Client: The target is a tetrapyrrole methylase domain-containing protein from Acidiplasma: MNELYVVGLGPGDPDLITVKGYKMLMDADLIYYPYTSFKYAENILIALGIDKKKMQPLEFPIRSLDLLKKIRENACRIKNSLEFYDSVVYAVEGDPMLYSTFLDLYRYLDCKVRFIPGISSINAAAAIFGIPMAEKDEIFTIIPAVNDYEYMKKMIMGTKNGAIIKAIGAKDVLKKLLDDEHLKKYYIMENVSLKSQKIYNNINDIDSYMALVILK

The starting design is a 69-residue minibinder: KTFTNAEMIDQAVIAVNTSPTSELRQKALRRLIAKARNPRIKSILERMLAATGAGDEARVQRLLKELQQ

Predicted starting complex, target first:
């Protein structure tokens, strides 16, 4: 009763949620989730048939000077709810332990937390393309894009197999390195496993935060 | 844990807005009432619990507005 369960929703397709994650959501009294303009978590919960009256959005105004204050307020709100509800869940896109928005809250939660894993967009994209991420002794590298030519050049050149996440944030740098200089073969998918899924052939076509680049 | 007035009000808003059944809302409200130390807040929560049990959603909403003032 003093435990928070954090459930990975998977990459977008509701059918890619884990059985355990789905059961936890259905049995919950109260479900927190990050509210975003894209409504990623909210749309998955609705598609799973979760009663909207269980669903409590949390705002994280990333561009606000008040972000840290809001993170602390949201953490307090979640912790306090554990005193008044028997089953409280936090639902998050993908997997809770891989670059999730929950990790910003986690450092301010002083309650016991249990995690239910989810399929990441990286795993889902590789599966949809039919491209192994890594085999045998190969290393696979996940690279958060940074708008820095020399840094990204070093990371890409040092990578045999990888995924670049948040690619829109370094679009011009990545275009130069991958399209102009041809440093590595790549594949682009946006909105992985959602109905709005798109595959691009050029870095310049990347249109949203949800763009993922597989490096081979 | 001792809850501030703001914390009690915040959780009461959640109880009204996100409880899918009357039973769940009543359970959350009873727990809030048990922790309430401010007499005004406690009185409003008690009336909110009674209104919930009576199925009087309009009264619950009026009480929620009163609580937030």
């Amino acid at each position: 009763m003093n435990e928070l369960y954090v459930v990975g929703l998977g990459p977008g397709d509701p059918d890619l949620i884990t059985v355990k994650g789905y059961k936890m959501l259905m049995d919950a009294d109260l479900i927190y989730y990050p509210y975003t303009s894209f409504k990623y978590a909210e749309n998955i919960l609705i598609a799973l048939g979760i009663d909207k009256k269980k669903m409590q959005p949390l705002e994280f105004p990333i561009r606000s000077l008040d972000l840290l204050k809001k993170i602390r307020e949201n953490a307090c709100r979640i912790k306090n709810s554990l005193e008044f509800y028997d089953s409280v869940v936090y639902a998050v896109e993908g997997d809770p332990m891989l670059y999730s928005t929950f990790l910003d809250l986690y450092r301010y939660l002083d309650c016991k937390v249990r995690f239910i894993p989810g399929i990441s967009s990286i795993n889902a994209a590789a599966a949809i393309f039919g491209i192994p991420m890594a085999e045998k002794d190969e290393i696979f590298t996940i690279i958060p894009a940074v708008n820095d030519y020399e840094y990204m050049k070093k990371m890409i050149m040092g990578t045999k197999n990888g995924a670049i996440i948040k690619a829109i944030g370094a679009k011009d740098v990545l275009k130069k390195l991958l399209d102009d200089e041809h440093l590595k073969k790549y594949y682009i998918m946006e909105n992985v496993s959602l109905k709005s899924q798109k595959i691009y052939n050029n870095i310049n076509d990347i249109d949203s935060y949800m763009a993922l680049v597989i490096l081979k | 844990k001792t809850f501030t007035n703001a914390e009690m009000i915040d959780q009461a808003v959640i109880a009204v807005n996100t409880s899918p059944t009357s039973e769940l809302r009543q359970k959350a409200l009873r727990r809030l009432i048990a922790k309430a130390r401010n007499p005004r807040i406690k009185s409003i929560l008690e009336r909110m619990l009674a209104a919930t049990g009576a199925g009087d959603e309009a009264r619950v909403q009026r009480l929620l507005k009163e609580l937030q003032q």

Where does it sit?

Consultant: Against a target helix carrying R77, N80, S81 and F84, the following loop residues Y85 and D86, and nearby strand residues L30 and Q56. All structures and binding outcomes here are computed predictions, not measurements.

Client: The first trial is P20→A, at a binder loop proline touching target K54. What does it do to binding?

Consultant: Predicted binding becomes stronger, so the mutation is carried forward. Alanine still touches K54, so contacts don't explain the gain; perhaps the loop settles more easily without proline's rigid ring.

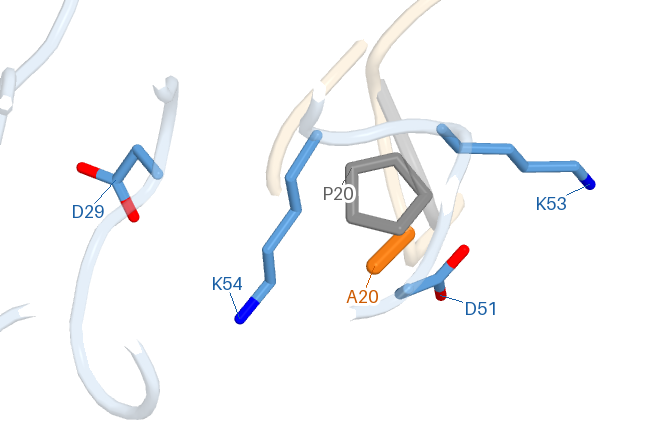
P20→A near target D29, D51, K53 and K54, with the old side chain gray, the new orange and target residues blue. In every panel, a dashed line is a polar contact in that particular model; a bond that most other predictions lack is treated as absent in the text.

Client: E7, in the binder's first helix, grazes target C76 and N80. How would binding shift with E7→V?

Consultant: It would probably not shift, so E7 stays. Valine rests against N80, while binder Q11 loses a hydrogen bond to target S81, possibly an even trade.

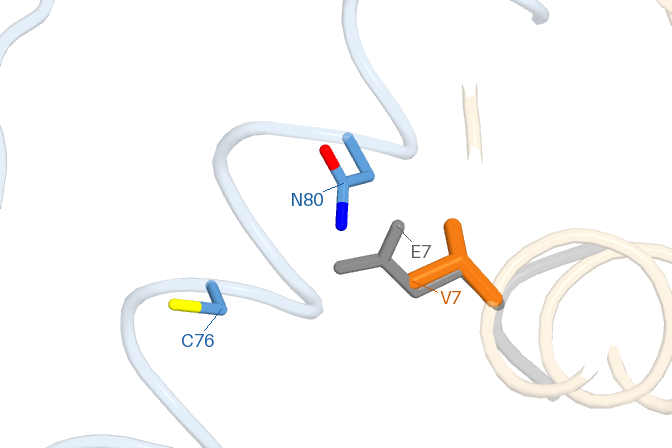
E7→V beside target C76 and N80.

Client: In the same helix, I14 contacts target L30, R77 and Y85. Would skipping I14→L mean missing a better binder?

Consultant: Yes, it is predicted to bind better and joins the running best. Leucine keeps L30 and Y85 but exchanges R77 for target Q56, and binder Q11's hydrogen bond moves to the backbone of target S81. Leucine's shape may fit this largely nonpolar patch better.

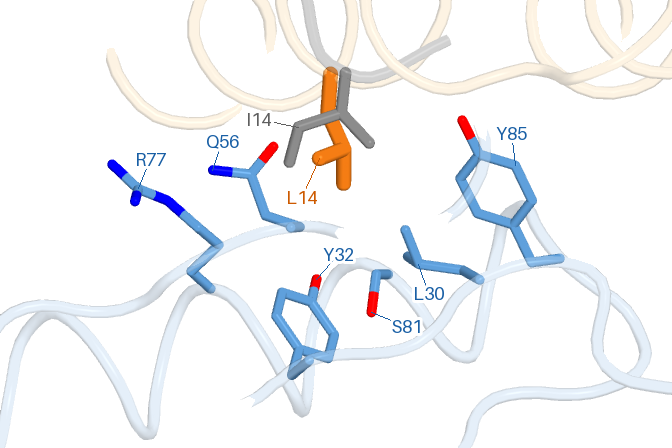
I14→L among target L30, Q56, R77 and Y85.

Client: Binder loop residue F3 lies against target N80, E83 and F84. How does F3→P compare with the running best?

Consultant: Its modelled binding is far weaker. Proline makes no lasting target contact, and binder D10's salt bridge and Q11's hydrogen bonds disappear. The aromatic ring probably helps seat the neighbouring helix.

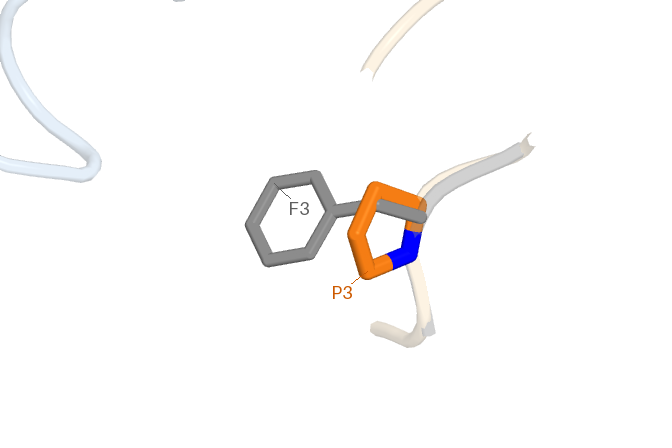
F3→P, with the old binder overlaid on the new pose.

Client: A28, in the binder's second helix, touches target Y85. What consequence does A28→V have?

Consultant: Computed binding strengthens, and valine is kept. It reaches both target F84 and Y85, although binder S19 and L24 lose contact with Y85. The extra methyl groups likely fill space beside the rings.

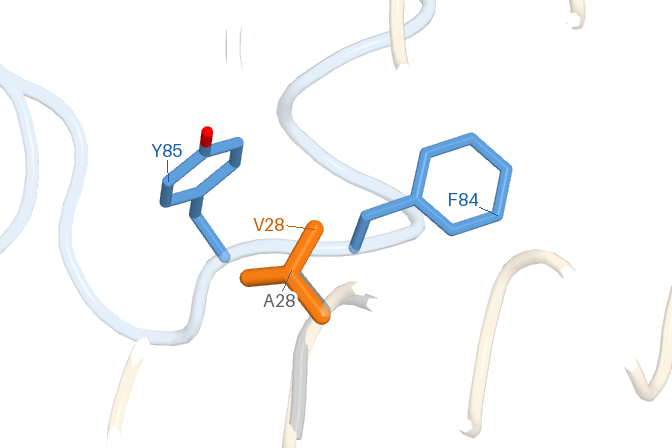
A28→V beside target F84 and Y85.

Client: On that helix, R31 leans on target F84, hydrogen-bonds to its backbone and forms a salt bridge with target D86. How would R31→E shift binding?

Consultant: It would likely weaken greatly. Glutamate retains only the F84 packing. Binder K27 loses its salt bridge to D86, and binder L14 and A15 lose their contacts with target Y85. Placing a negative charge near D86 plausibly compounds the loss of arginine's bonds.

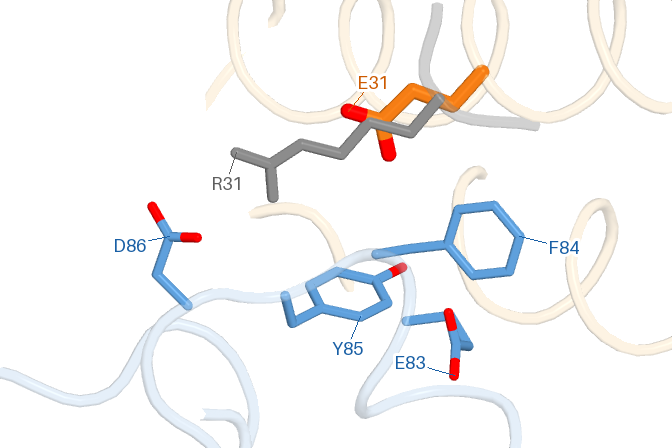
R31→E near target F84, Y85 and D86.

Client: The binder's first-helix Q11 hydrogen-bonds to the target backbone at R77 and S81, and nestles against N80, S81 and F84. Would dropping Q11→Y cost me a better binder?

Consultant: No, predicted binding falls sharply. Tyrosine keeps the R77 bond and adds packing there, but loses the S81 bond. Binder T18 leaves target Q56, while binder K35 pairs with target E83. The ring is probably too bulky to reproduce glutamine's polar fit.

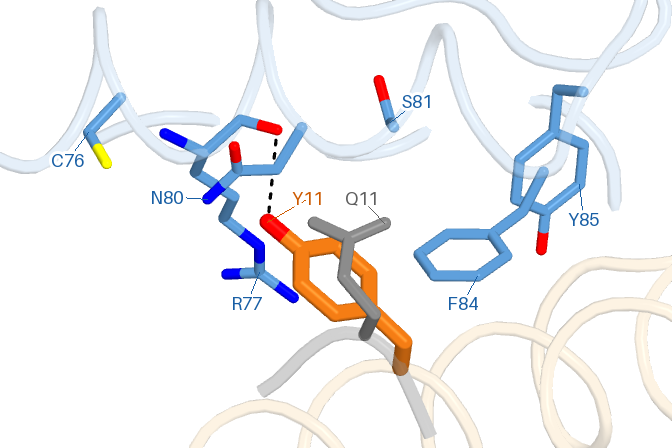
Q11→Y among target R77, N80, S81 and F84.

Client: R31→L replaces the binder arginine that engages target F84 and D86. Describe it against the running best.

Consultant: It is expected to bind more weakly. Leucine touches F84 without the hydrogen bond or salt bridge. Target Y85 regains binder L24 but loses its bond to binder A15. Nonpolar contact alone seems insufficient.

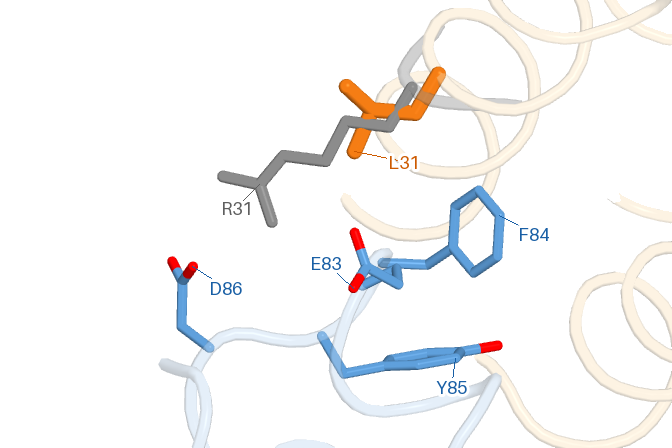
R31→L near target F84, Y85 and D86.

Client: A15, in the binder's first helix, hydrogen-bonds through its backbone to target Y85. What follows from A15→F?

Consultant: Modelled binding becomes much weaker. Phenylalanine keeps that bond and touches target R77, N80, S81, F84 and Y85. However, binder F3 loses target N80 and E83, and binder D10 loses its salt bridge. Despite added contacts, the ring likely wedges its neighbours out of place.

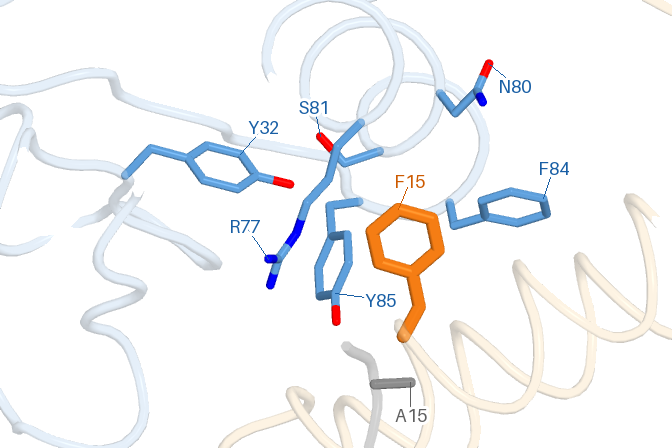
A15→F among target R77, N80, S81, F84 and Y85.

Client: Further along that helix, T18 meets target L30 and Q56. How would binding move with T18→W?

Consultant: Probably very little, so threonine stays. Tryptophan lies on target M55, Q56 and P57 and gives up L30. There appears to be room for bulk, but no reward.

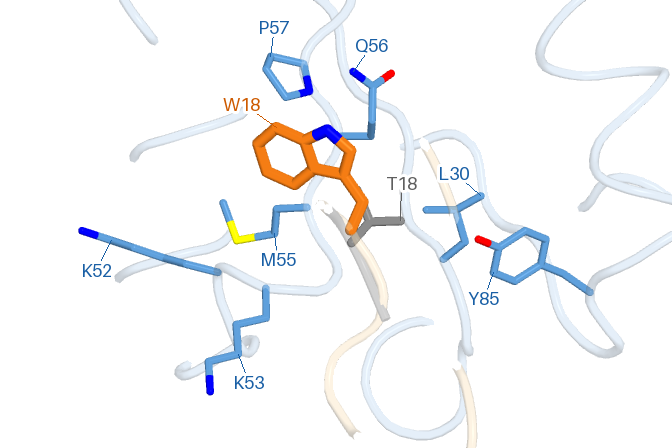
T18→W near target L30, M55, Q56 and P57.

Client: The binder's second-helix K35 rests on target F84. Would omitting K35→A overlook a better binder?

Consultant: No, predicted binding is about the same, and lysine stays. Alanine still touches F84, suggesting that lysine's length and charge add little.

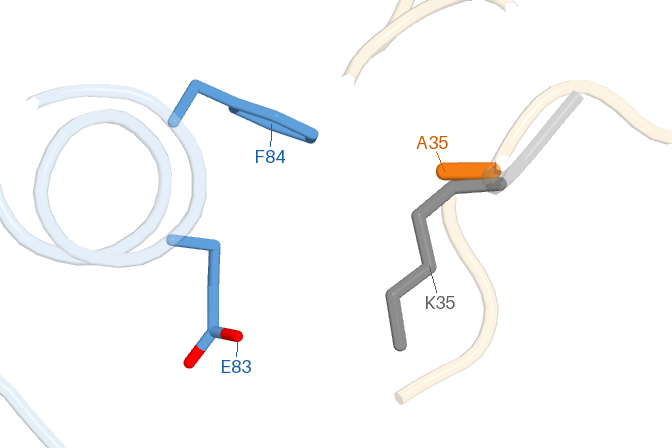
K35→A beside target E83 and F84.

Client: L24, also in that helix, contacts target D29. How does L24→K bind relative to the running best?

Consultant: More weakly, by prediction, although lysine forms a salt bridge with D29. New hydrogen bonds appear elsewhere, but binder L14 loses target L30 and Y85, and binder Q11 loses its bond to target R77. The charge pair may pull the binder away from better packing.

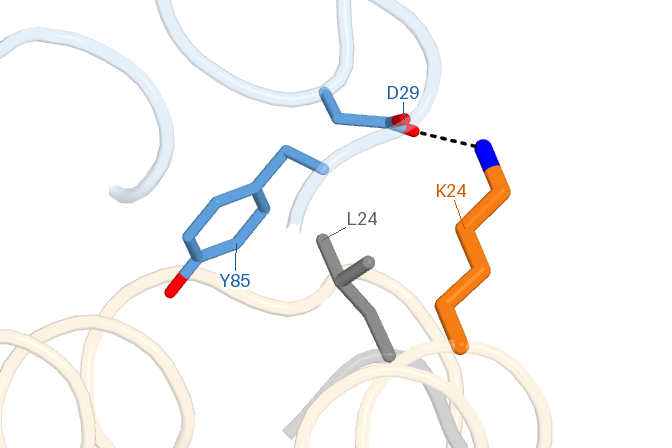
L24→K beside target D29 and Y85.

Client: F3→Y alters the binder ring lying on target N80, E83 and F84. What effect does it have?

Consultant: Essentially none on computed binding, so phenylalanine stays. Tyrosine keeps those contacts, and binder K35 gains a salt bridge to E83. Either ring seems to serve.

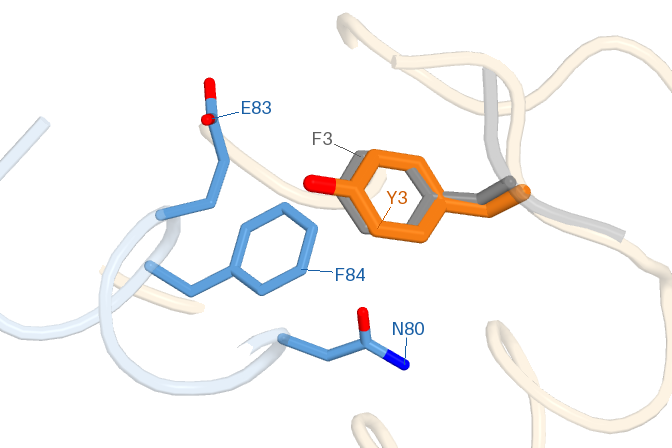
F3→Y beside target N80, E83 and F84.

Client: How would binding shift with R31→I, at the binder arginine bonded to target F84 and D86?

Consultant: It would likely weaken greatly. Isoleucine keeps only the F84 packing, and target Y85 loses binder L14 and A15 while regaining L24. Missing polar bonds are the probable cause; isoleucine's branching near the backbone may explain why it fares worse than leucine.

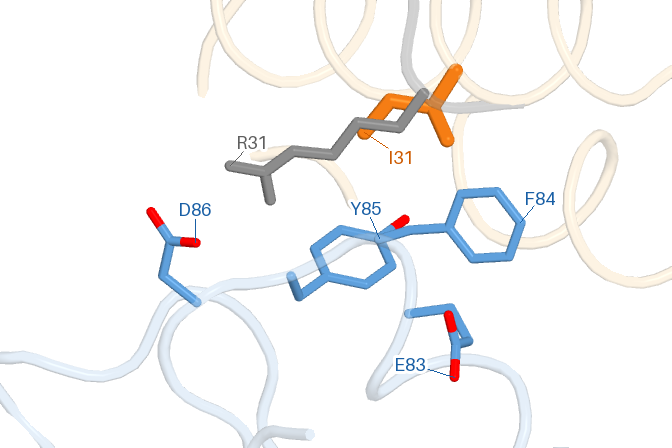
R31→I near target F84, Y85 and D86.

Client: D10, in the binder's first helix, forms a salt bridge with target R77. Would passing over D10→Q forfeit a better binder?

Consultant: No, predicted binding declines. Glutamine touches R77 but is neutral, so the charge pairing appears to matter.

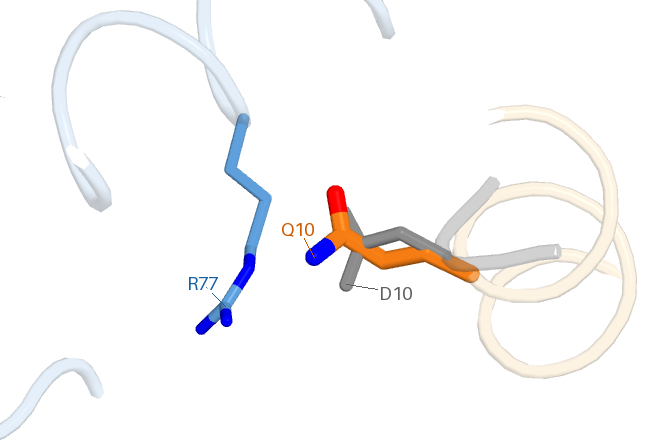
D10→Q beside target R77.

Client: F3→V replaces the binder ring contacting target N80, E83 and F84. How does it compare with the running best?

Consultant: It is modelled to bind more weakly. Valine only brushes E83 and F84, though binder E7 settles against N80. Valine is probably too short to cover this surface.

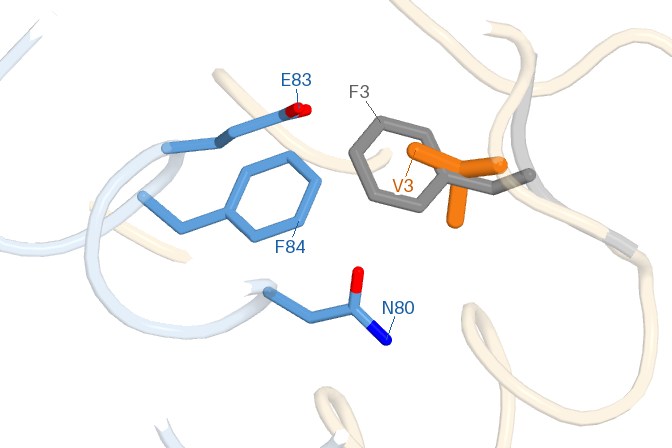
F3→V near target N80, E83 and F84.

Client: Which variant ranks highest overall?

Consultant: P20→A + I14→L + A28→V, predicted to bind far better than the start, with a confidently modelled interface: KTFTNAEMIDQAVLAVNTSATSELRQKVLRRLIAKARNPRIKSILERMLAATGAGDEARVQRLLKELQQ

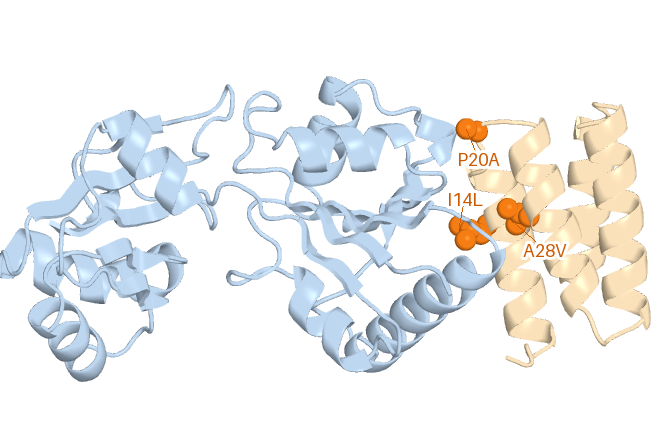
The final complex, target pale blue and binder pale orange, with the mutated side chains as orange spheres.

Client: What does this target want from a binder?

Consultant: The predictions favor snug nonpolar packing around target F84 and Y85, with an aromatic ring at binder position 3, leucine at 14 and valine at 28. They also favor specific polar partners: binder D10 for target R77, binder Q11 for the target helix's backbone, and binder R31 for target D86 and the F84 backbone.

Elsewhere on the binder, they prefer alanine at 15 and 20, while 7, 18 and 35 tolerate the replacements tried. They disfavor large rings at 11 or 15, lysine at 24, and giving up the ring at 3, the negative charge at 10 or the arginine at 31.